User: The target is Rho termination factor-like N-terminal domain-containing protein.

Target sequence: MFRLVRLNVECVVNDEDARDILINQGYELIEDKEQKSYTDEESQNDLNKLTLEQLKALAEERGIEVPSKIKKDDLVEILEEME

Starting minibinder: SIAKKFGINEKELIKDGDAKIEVTVKIKDGELIITFDIDAPAKALPKMLKKIDEKALKINEKYYDLVKDEPEDAELAKKLEENIKELKKIIKNS

Modelled complex:
């Protein structure tokens, strides 16, 4: 998976040829830590620094249903378990 | 901010033949971020990039109109205005 950015626009593609087309159009490849799938400790620290609203948005992106009154600590634990 | 009040996680699905694009609009760290999640063959991408650029322009313009008169959102409005100018240049030169 490749994530590229230009201005305030991000494009996500899964193909190296699509990535190269976007680079040619002026997009810049965002080198997310590929090792985040290894449960990077810095990534876990970033989750704790996020607000509850940001964590809920992240959970929704991952297709995780969460109660509207969930506590931050509980939501962080759920998101960390997905790794 | 106005964007937080009017729903930050807008989603739209665009289909064009075998290609699918999911458009997500978020506010992150005081910036409007537009994400195009593209499920398409690379050969289809050049045609879709024109649609992506036009859609990105329309979304920036929509949110600029929503926030341009709000003093608390002045920095966001300035960023959106700059993005609009740059996107118009990109589309003109394509």
């Amino acid at each position: 998976m490749f994530r590229l950015v230009r201005l305030n626009v991000e494009c996500v593609v899964n193909d190296e040829d699509a990535r190269d087309i976007l680079i040619n159009q002026g997009y810049e490849l965002i080198e997310d830590k590929e090792q985040k799938s290894y449960t990077d400790e810095e990534s876990q620290n970033d989750l704790n620094k996020l607000t509850l609203e940001q964590l809920k948005a992240l959970a929704e992106e991952r297709g995780i249903e969460v109660p509207s009154k969930i506590k931050k600590d509980d939501l962080v634990e759920i998101l960390e378990e997905m790794e | 901010s106005i964007a937080k009040k009017f729903g930050i996680n807008e989603k739209e699905l665009i289909k064009d033949g075998d290609a699918k694009i999911e458009v997500t609009v978020k506010i992150k760290d005081g910036e409007l971020i537009i994400t195009f999640d593209i499920d398409a063959p690379a050969k289809a991408l050049p045609k879709m990039l024109k649609k992506i650029d036009e859609k990105a322009l329309k979304i920036n313009e929509k949110y600029y109109d929503l926030v341009k008169d709000e003093p608390e959102d002045a920095e966001l409005a300035k960023k959106l205005e700059e993005n609009i100018k740059e996107l118009k240049k990109i589309i003109k030169n394509s």

Expert: All structures and effects on binding described here come from a prediction model, not from laboratory measurement.

User: What does A42->S + Y64->L do to the binder?

Expert: By the model, the candidate is about as likely to bind, so the starting design remains the parent. Both swaps lie in the first helix. S42, small like alanine, still rests against target D17 and A18, while position 64 stays off the interface. Binder N83 loses its hydrogen bond to target N8 at no evident cost.

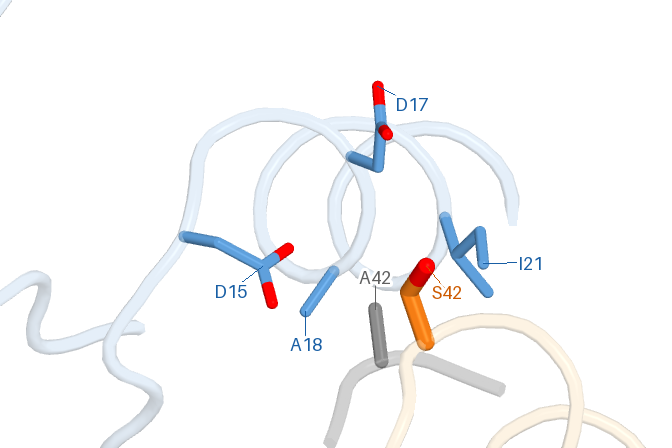
A42->S near target D15, D17, A18 and I21, with the old side chain gray, the new one orange and target residues blue. Dashes in these pictures mark polar contacts in a single prediction; the text counts only contacts that most of the models share.

User: How about D37->E + K55->F?

Expert: Predicted binding is essentially unchanged, and the parent stays. On the third strand, the longer E37 leans on target V12, which aspartate only grazed. Position 55, in the first helix, has no lasting target contact either way, and binder L49 slips off target Q25.

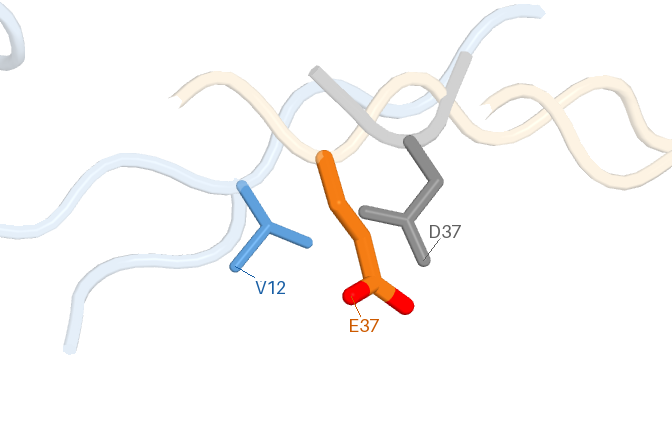
D37->E beside target V12.

User: And P46->M + K51->R?

Expert: This candidate is more likely to bind, by the model, and becomes the parent. Both positions are in the first helix, but only 46 touches the target, meeting I21 before and after. Methionine offers a flexible hydrophobic chain and restores the backbone NH that proline lacks, which may suit the helix, though R51 could also contribute. Binder L49 now reaches target I21 and F36 reaches target C11, while A42 leaves target A18.

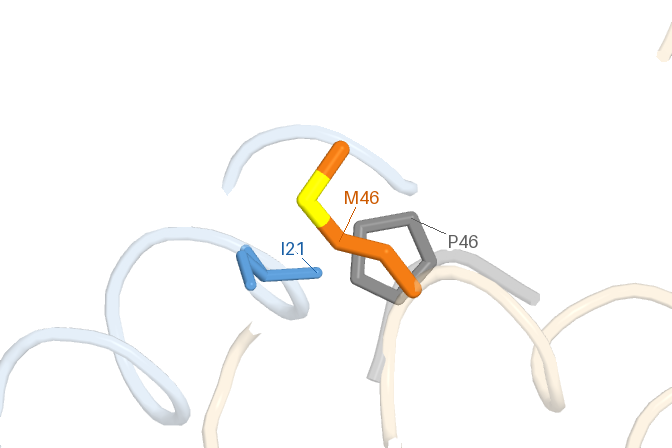
P46->M beside target I21, with the old binder laid onto the new pose.

User: What happens with I38->L + N83->S?

Expert: The model makes it less likely to bind, so neither swap is kept. On the third strand, L38 retains isoleucine's contacts with target C11 and V13 and its backbone pairing with V12. In the second helix, the shorter S83 only brushes target L7 and N8, where asparagine sat against N8. The cost could come from that looser fit or from leucine's weaker preference for strands.

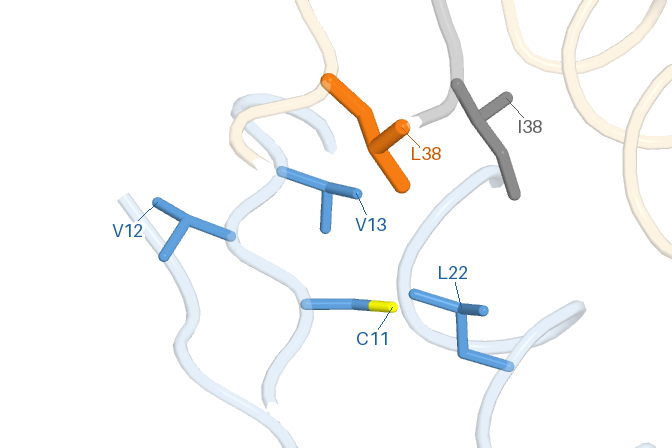
I38->L among target C11, V12, V13 and L22.

User: What about D37->E + D53->N?

Expert: The predicted chance of binding holds level, and the parent is retained. E37 again settles against target V12. In the first helix, neutral N53 replaces aspartate's salt bridge to target R6 with a hydrogen bond, suggesting that a negative charge is optional here.

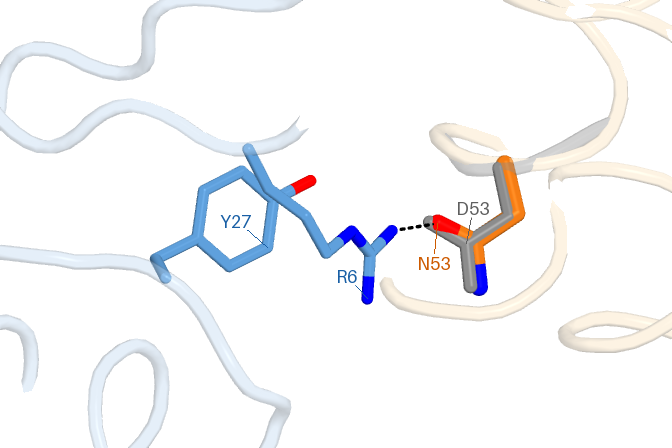
D53->N near target R6 and Y27.

User: How does I34->K + D37->W + I38->W fare?

Expert: It is far less likely to bind, by the model, and is dropped. All three swaps fall on the third strand, and the binder adopts a different pose. Position 34 loses its backbone hydrogen bonds to target N8 and E10, position 38 leaves target C11, V12 and V13, and W37 lands on target E41. Added charge and bulk probably disrupt the strand pairing, though no single swap can be blamed.

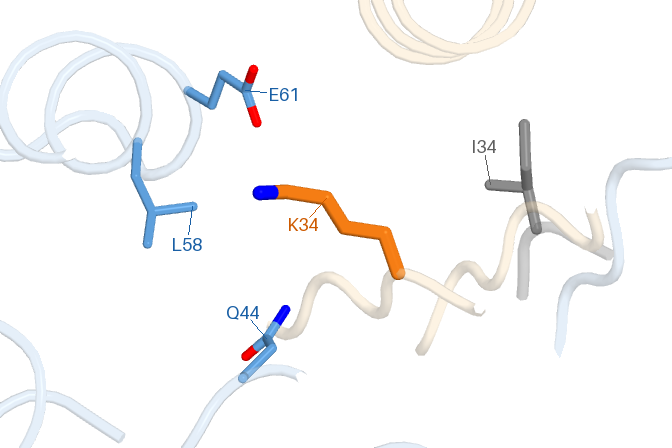
I34->K with target Q44, L58 and E61, the old binder laid onto the new pose.

User: And F6->Q + T35->I + D53->N?

Expert: The model rates this candidate more likely to bind, and all three swaps carry forward into the new parent. On the third strand, I35 gives up threonine's hydrogen bond to target E10 but still lies against it, and its branched side chain suits a strand. N53 again hydrogen bonds to target R6, while loop position 6 remains off the interface. Since D53->N made no difference alongside D37->E, the other swaps are likelier sources of the gain, but neither is isolated.

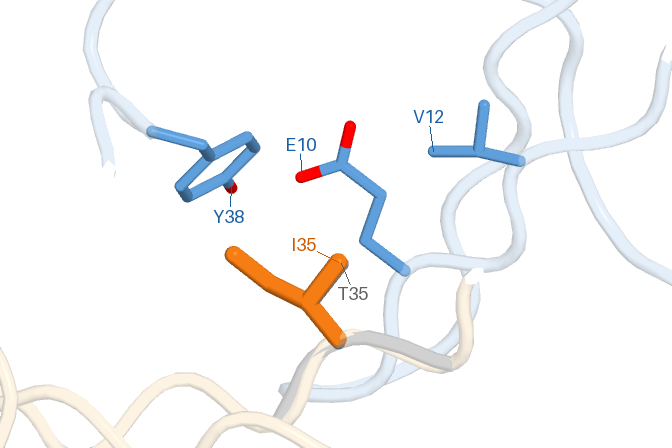
T35->I near target E10, V12 and Y38, with the old binder laid onto the new pose.

User: What comes of K11->Y + L45->V?

Expert: It is neither more nor less likely to bind, by the model, so the parent stands. In the first helix, L45 nestles against target A18 and L22, whereas V45 only skims A18 and I21. A smaller hydrophobic residue seems tolerable there. Position 11, on the first strand, makes no stable target contact.

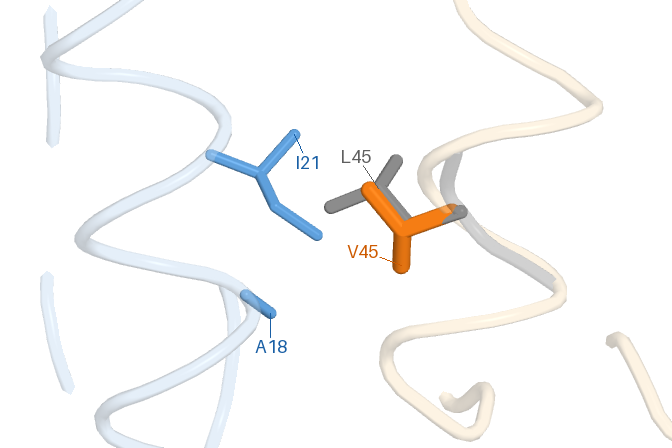
L45->V near target A18 and I21, with the old binder laid onto the new pose.

User: What about I8->V + L45->D + I90->L?

Expert: Binding becomes much less likely in the model, and the candidate is discarded. D45 loses leucine's contacts with target A18 and L22, plausibly because a charge is unwelcome on that hydrophobic patch. The pose shifts: second-helix position 90 moves from target R6 to Q25, and binder K43 forms a salt bridge with target D17. Binder I38, A42 and L49 all lose contacts, while loop position 8 has none before or after.

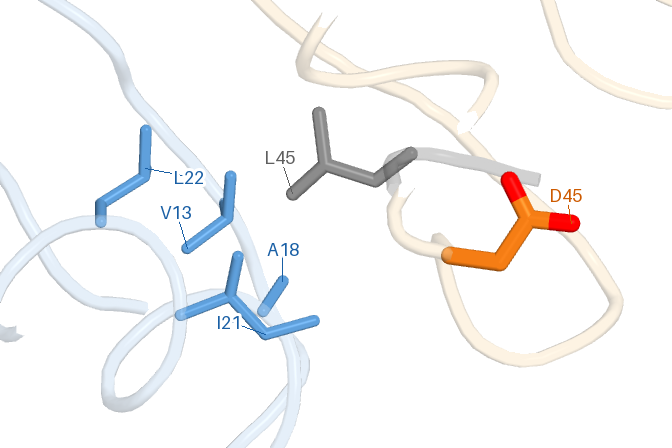
L45->D near target V13, A18, I21 and L22.

User: And I8->V + D18->N?

Expert: The model sees no real change, so the parent stays. Neither loop position holds the target, and the loss of binder N83's hydrogen bond to target N8 again seems harmless. This suggests that I8->V was not the main problem in the previous candidate.

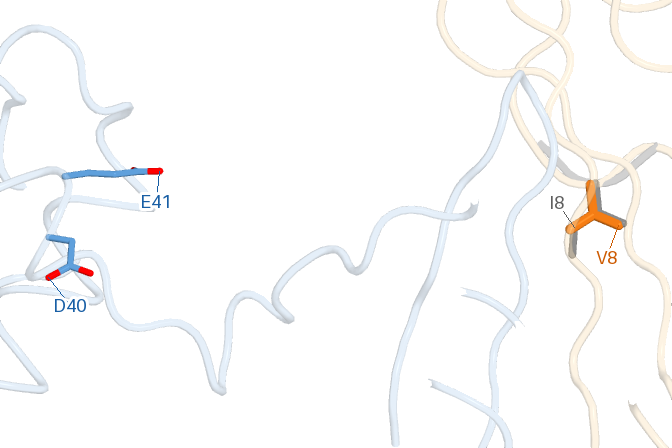
I8->V with target D40 and E41.

User: What does F36->M + L45->N + N53->H do?

Expert: This one is far less likely to bind, by the model, and is set aside. On the third strand, M36 keeps its backbone pairing and its contact with target C11 but loses V9. N45 touches target A18 and I21 instead of A18 and L22, while H53 leaves target R6 to hydrogen bond with Y27. Binder M46 also comes off target I21. A polar group on the hydrophobic patch is a plausible cause, as with D45, though losing R6 may matter too.

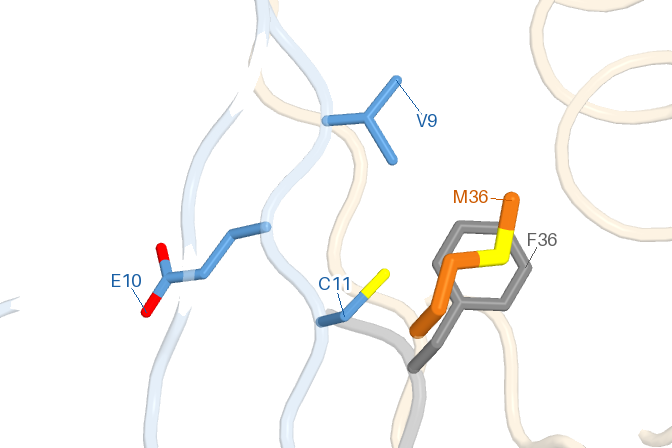
F36->M beside target V9, E10 and C11.

User: How about K26->S + I35->P + L49->Y?

Expert: The predicted likelihood of binding falls sharply, and nothing is kept. P35 hardly reaches target E10, and proline may distort the pairing strand. In the first helix, Y49 gives up target I21 but lies against L22, Q25 and Y27 and hydrogen bonds to R6 and Q25. Those new contacts do not rescue the candidate, although tyrosine's own effect is unknown. Position 26, on the second strand, stays clear of the target.

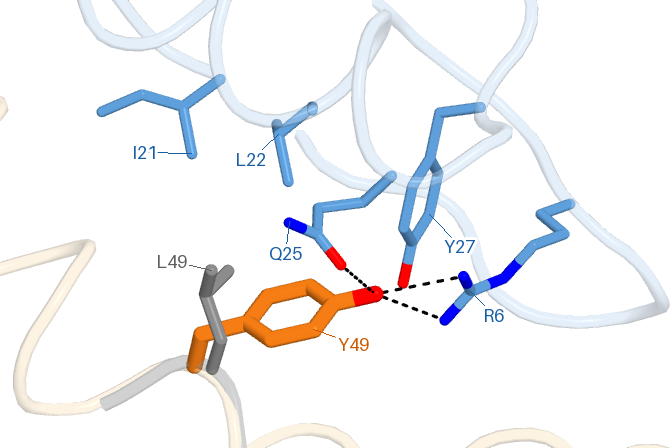
L49->Y among target R6, I21, L22, Q25 and Y27.

User: And K26->Y + A42->L + N60->L?

Expert: By the model, it is about as likely to bind as the parent, which stays. Y26 reaches target Y38, and L42 adds target I21 to its contact with D17. Further along the first helix, L60 cannot make asparagine's hydrogen bond to target N8. Binder L45 and L87 also lose target L22 and L7 respectively, so gains and losses may cancel.

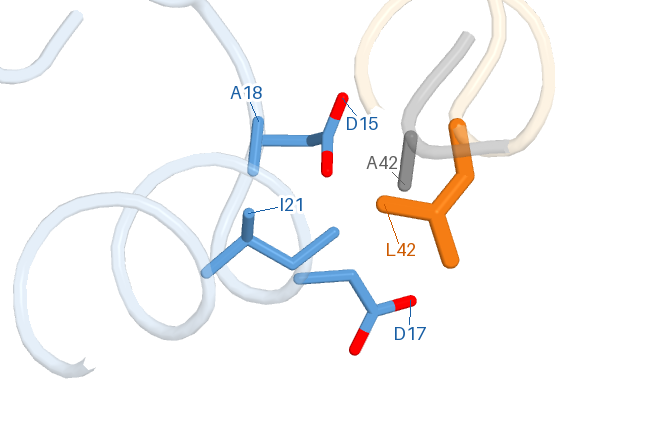
A42->L near target D15, D17, A18 and I21.

User: What happens with E22->D + F36->M?

Expert: Predicted binding hardly moves, and the parent is unchanged. M36 preserves the backbone bonds to target E10 and V12, this time touching V9 but not C11. Position 22, on the second strand, is off the interface. Methionine seems an adequate substitute, pointing to L45->N or N53->H as the earlier candidate's trouble.

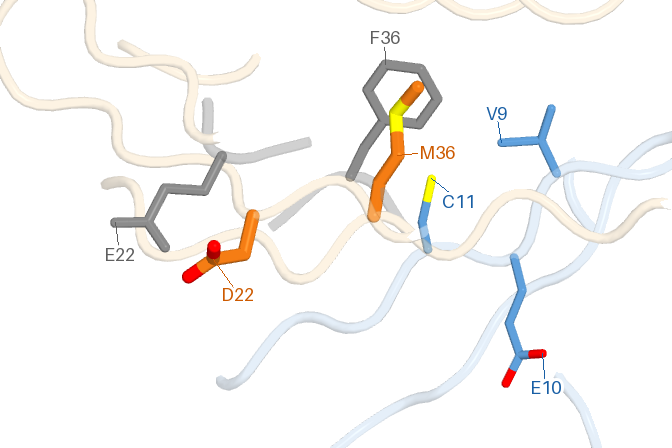
F36->M and E22->D, with target V9, E10 and C11.

User: What about Q6->F + V23->A + I35->T?

Expert: The candidate is much less likely to bind, by the model, and is not kept. T35 regains its hydrogen bond to target E10, and neither position 6 nor 23 holds the target, so the contacts do not explain the drop. Two swaps simply restore starting residues. The other, V23->A on the second strand, might weaken the binder's own fold.

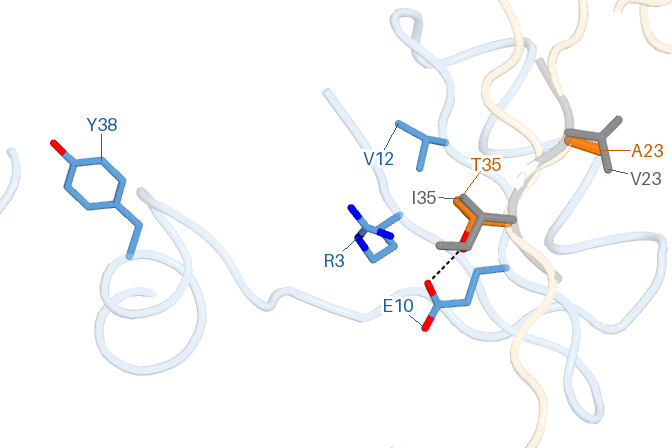
I35->T and V23->A, with target R3, E10, V12 and Y38.

User: And Q6->E + F36->G + D37->A?

Expert: The model finds it far less likely to bind, so the parent remains. G36 still pairs with the backbone of target E10 and V12 but has no side chain to cover V9 and C11. Contacts along the binder's first helix also rearrange. A37 only grazes target V12, as aspartate did, and E6 is off the interface. Lost hydrophobic bulk and a floppier strand are the likeliest explanation.

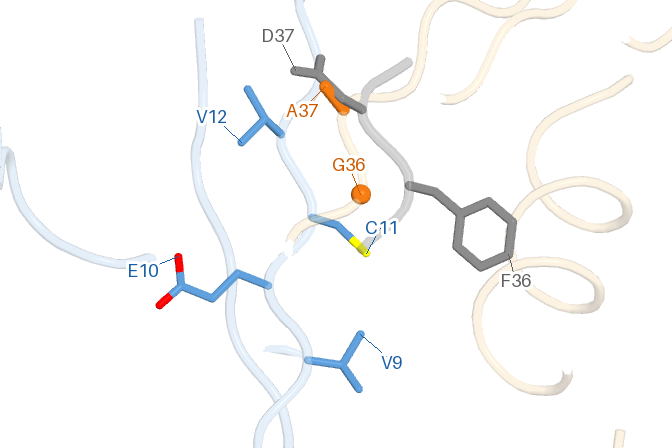
F36->G and D37->A beside target V9, E10, C11 and V12.

User: How does I8->L + L80->V fare?

Expert: Its modelled chance of binding is much lower, and it is dropped. Loop position 8 still has no target contact. In the second helix, V80 loses leucine's faint touch on target N8, and binder N83 lets go of N8 entirely. Candidates have weakened that N83 contact without harm, so altered packing within the binder may be involved.

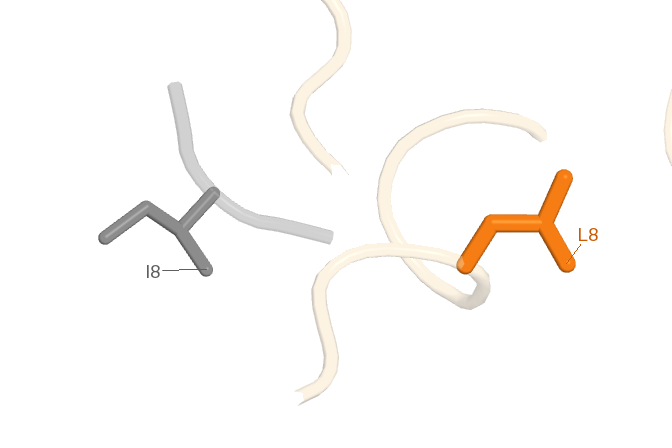
I8->L, with the old binder laid onto the new pose and no target residue close enough to draw.

User: What does K28->M + I33->Y + A42->L do?

Expert: It is just about as likely to bind, by the model, and the parent stays. L42 spreads from target D17 onto A18 and I21, but binder L45 again loses target L22, perhaps an even trade. On the third strand, Y33 brushes target N8 as isoleucine did, while second-strand position 28 remains off the interface.

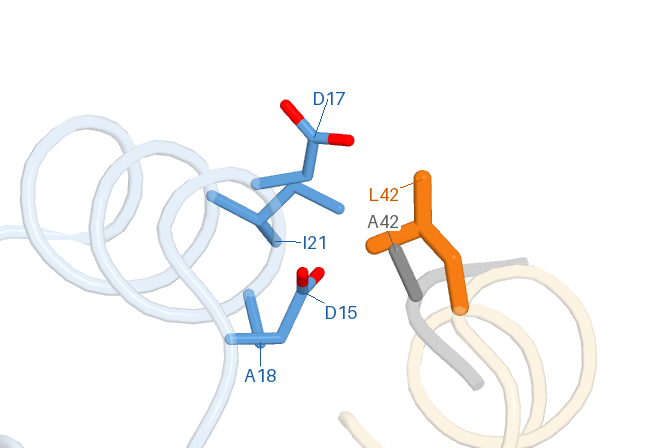
A42->L beside target D15, D17, A18 and I21.

User: Which design comes out best overall?

Expert: The one carrying F6->Q + T35->I + P46->M + K51->R + D53->N. By the model, it is far more likely to bind than the starting design, and its predicted interface is confident.

Final sequence: SIAKKQGINEKELIKDGDAKIEVTVKIKDGELIIIFDIDAPAKALMKMLKRINEKALKINEKYYDLVKDEPEDAELAKKLEENIKELKKIIKNS

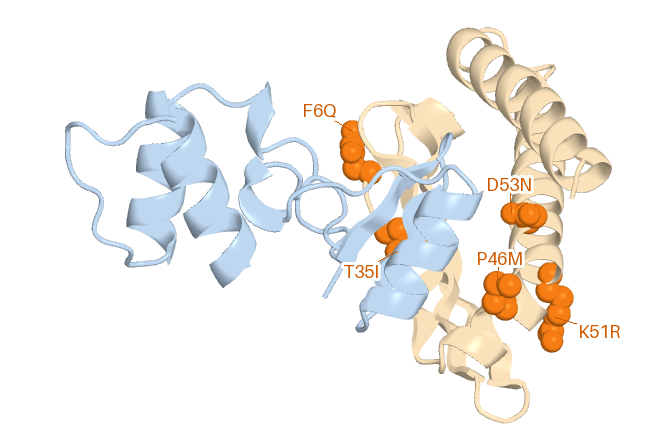
The whole final complex, with the target pale blue, the binder pale orange and side chains that differ from the start as orange spheres.

User: What does this target want from a binder?

Expert: The predictions favor a strand whose backbone, at binder positions 32, 34, 36 and 38, pairs with target N8, E10 and V12. They favor isoleucine at 34, 35 and 38, and a sizeable hydrophobic residue, phenylalanine or methionine, at 36 over target V9 and C11.

Alongside, they favor hydrophobic L45, M46 and L49 covering target A18, I21, L22 and Q25, with valine tolerated at 45. Position 42 accepts alanine, serine or leucine, and 53 can meet target R6 with asparagine or aspartate. Binder N60 and N83 hydrogen bond to target N8, though each bond appears dispensable, while E86, L87 and I90 rest against target L7 and R6.

Since the swaps come in groups, the cautions are inferences. The predictions disfavor proline, glycine or a buried charge in the pairing strand, great bulk at 38, polar residues at 45, and smaller side chains at 23 and 80, which may support the fold. Extra contacts alone do not reliably improve predicted binding.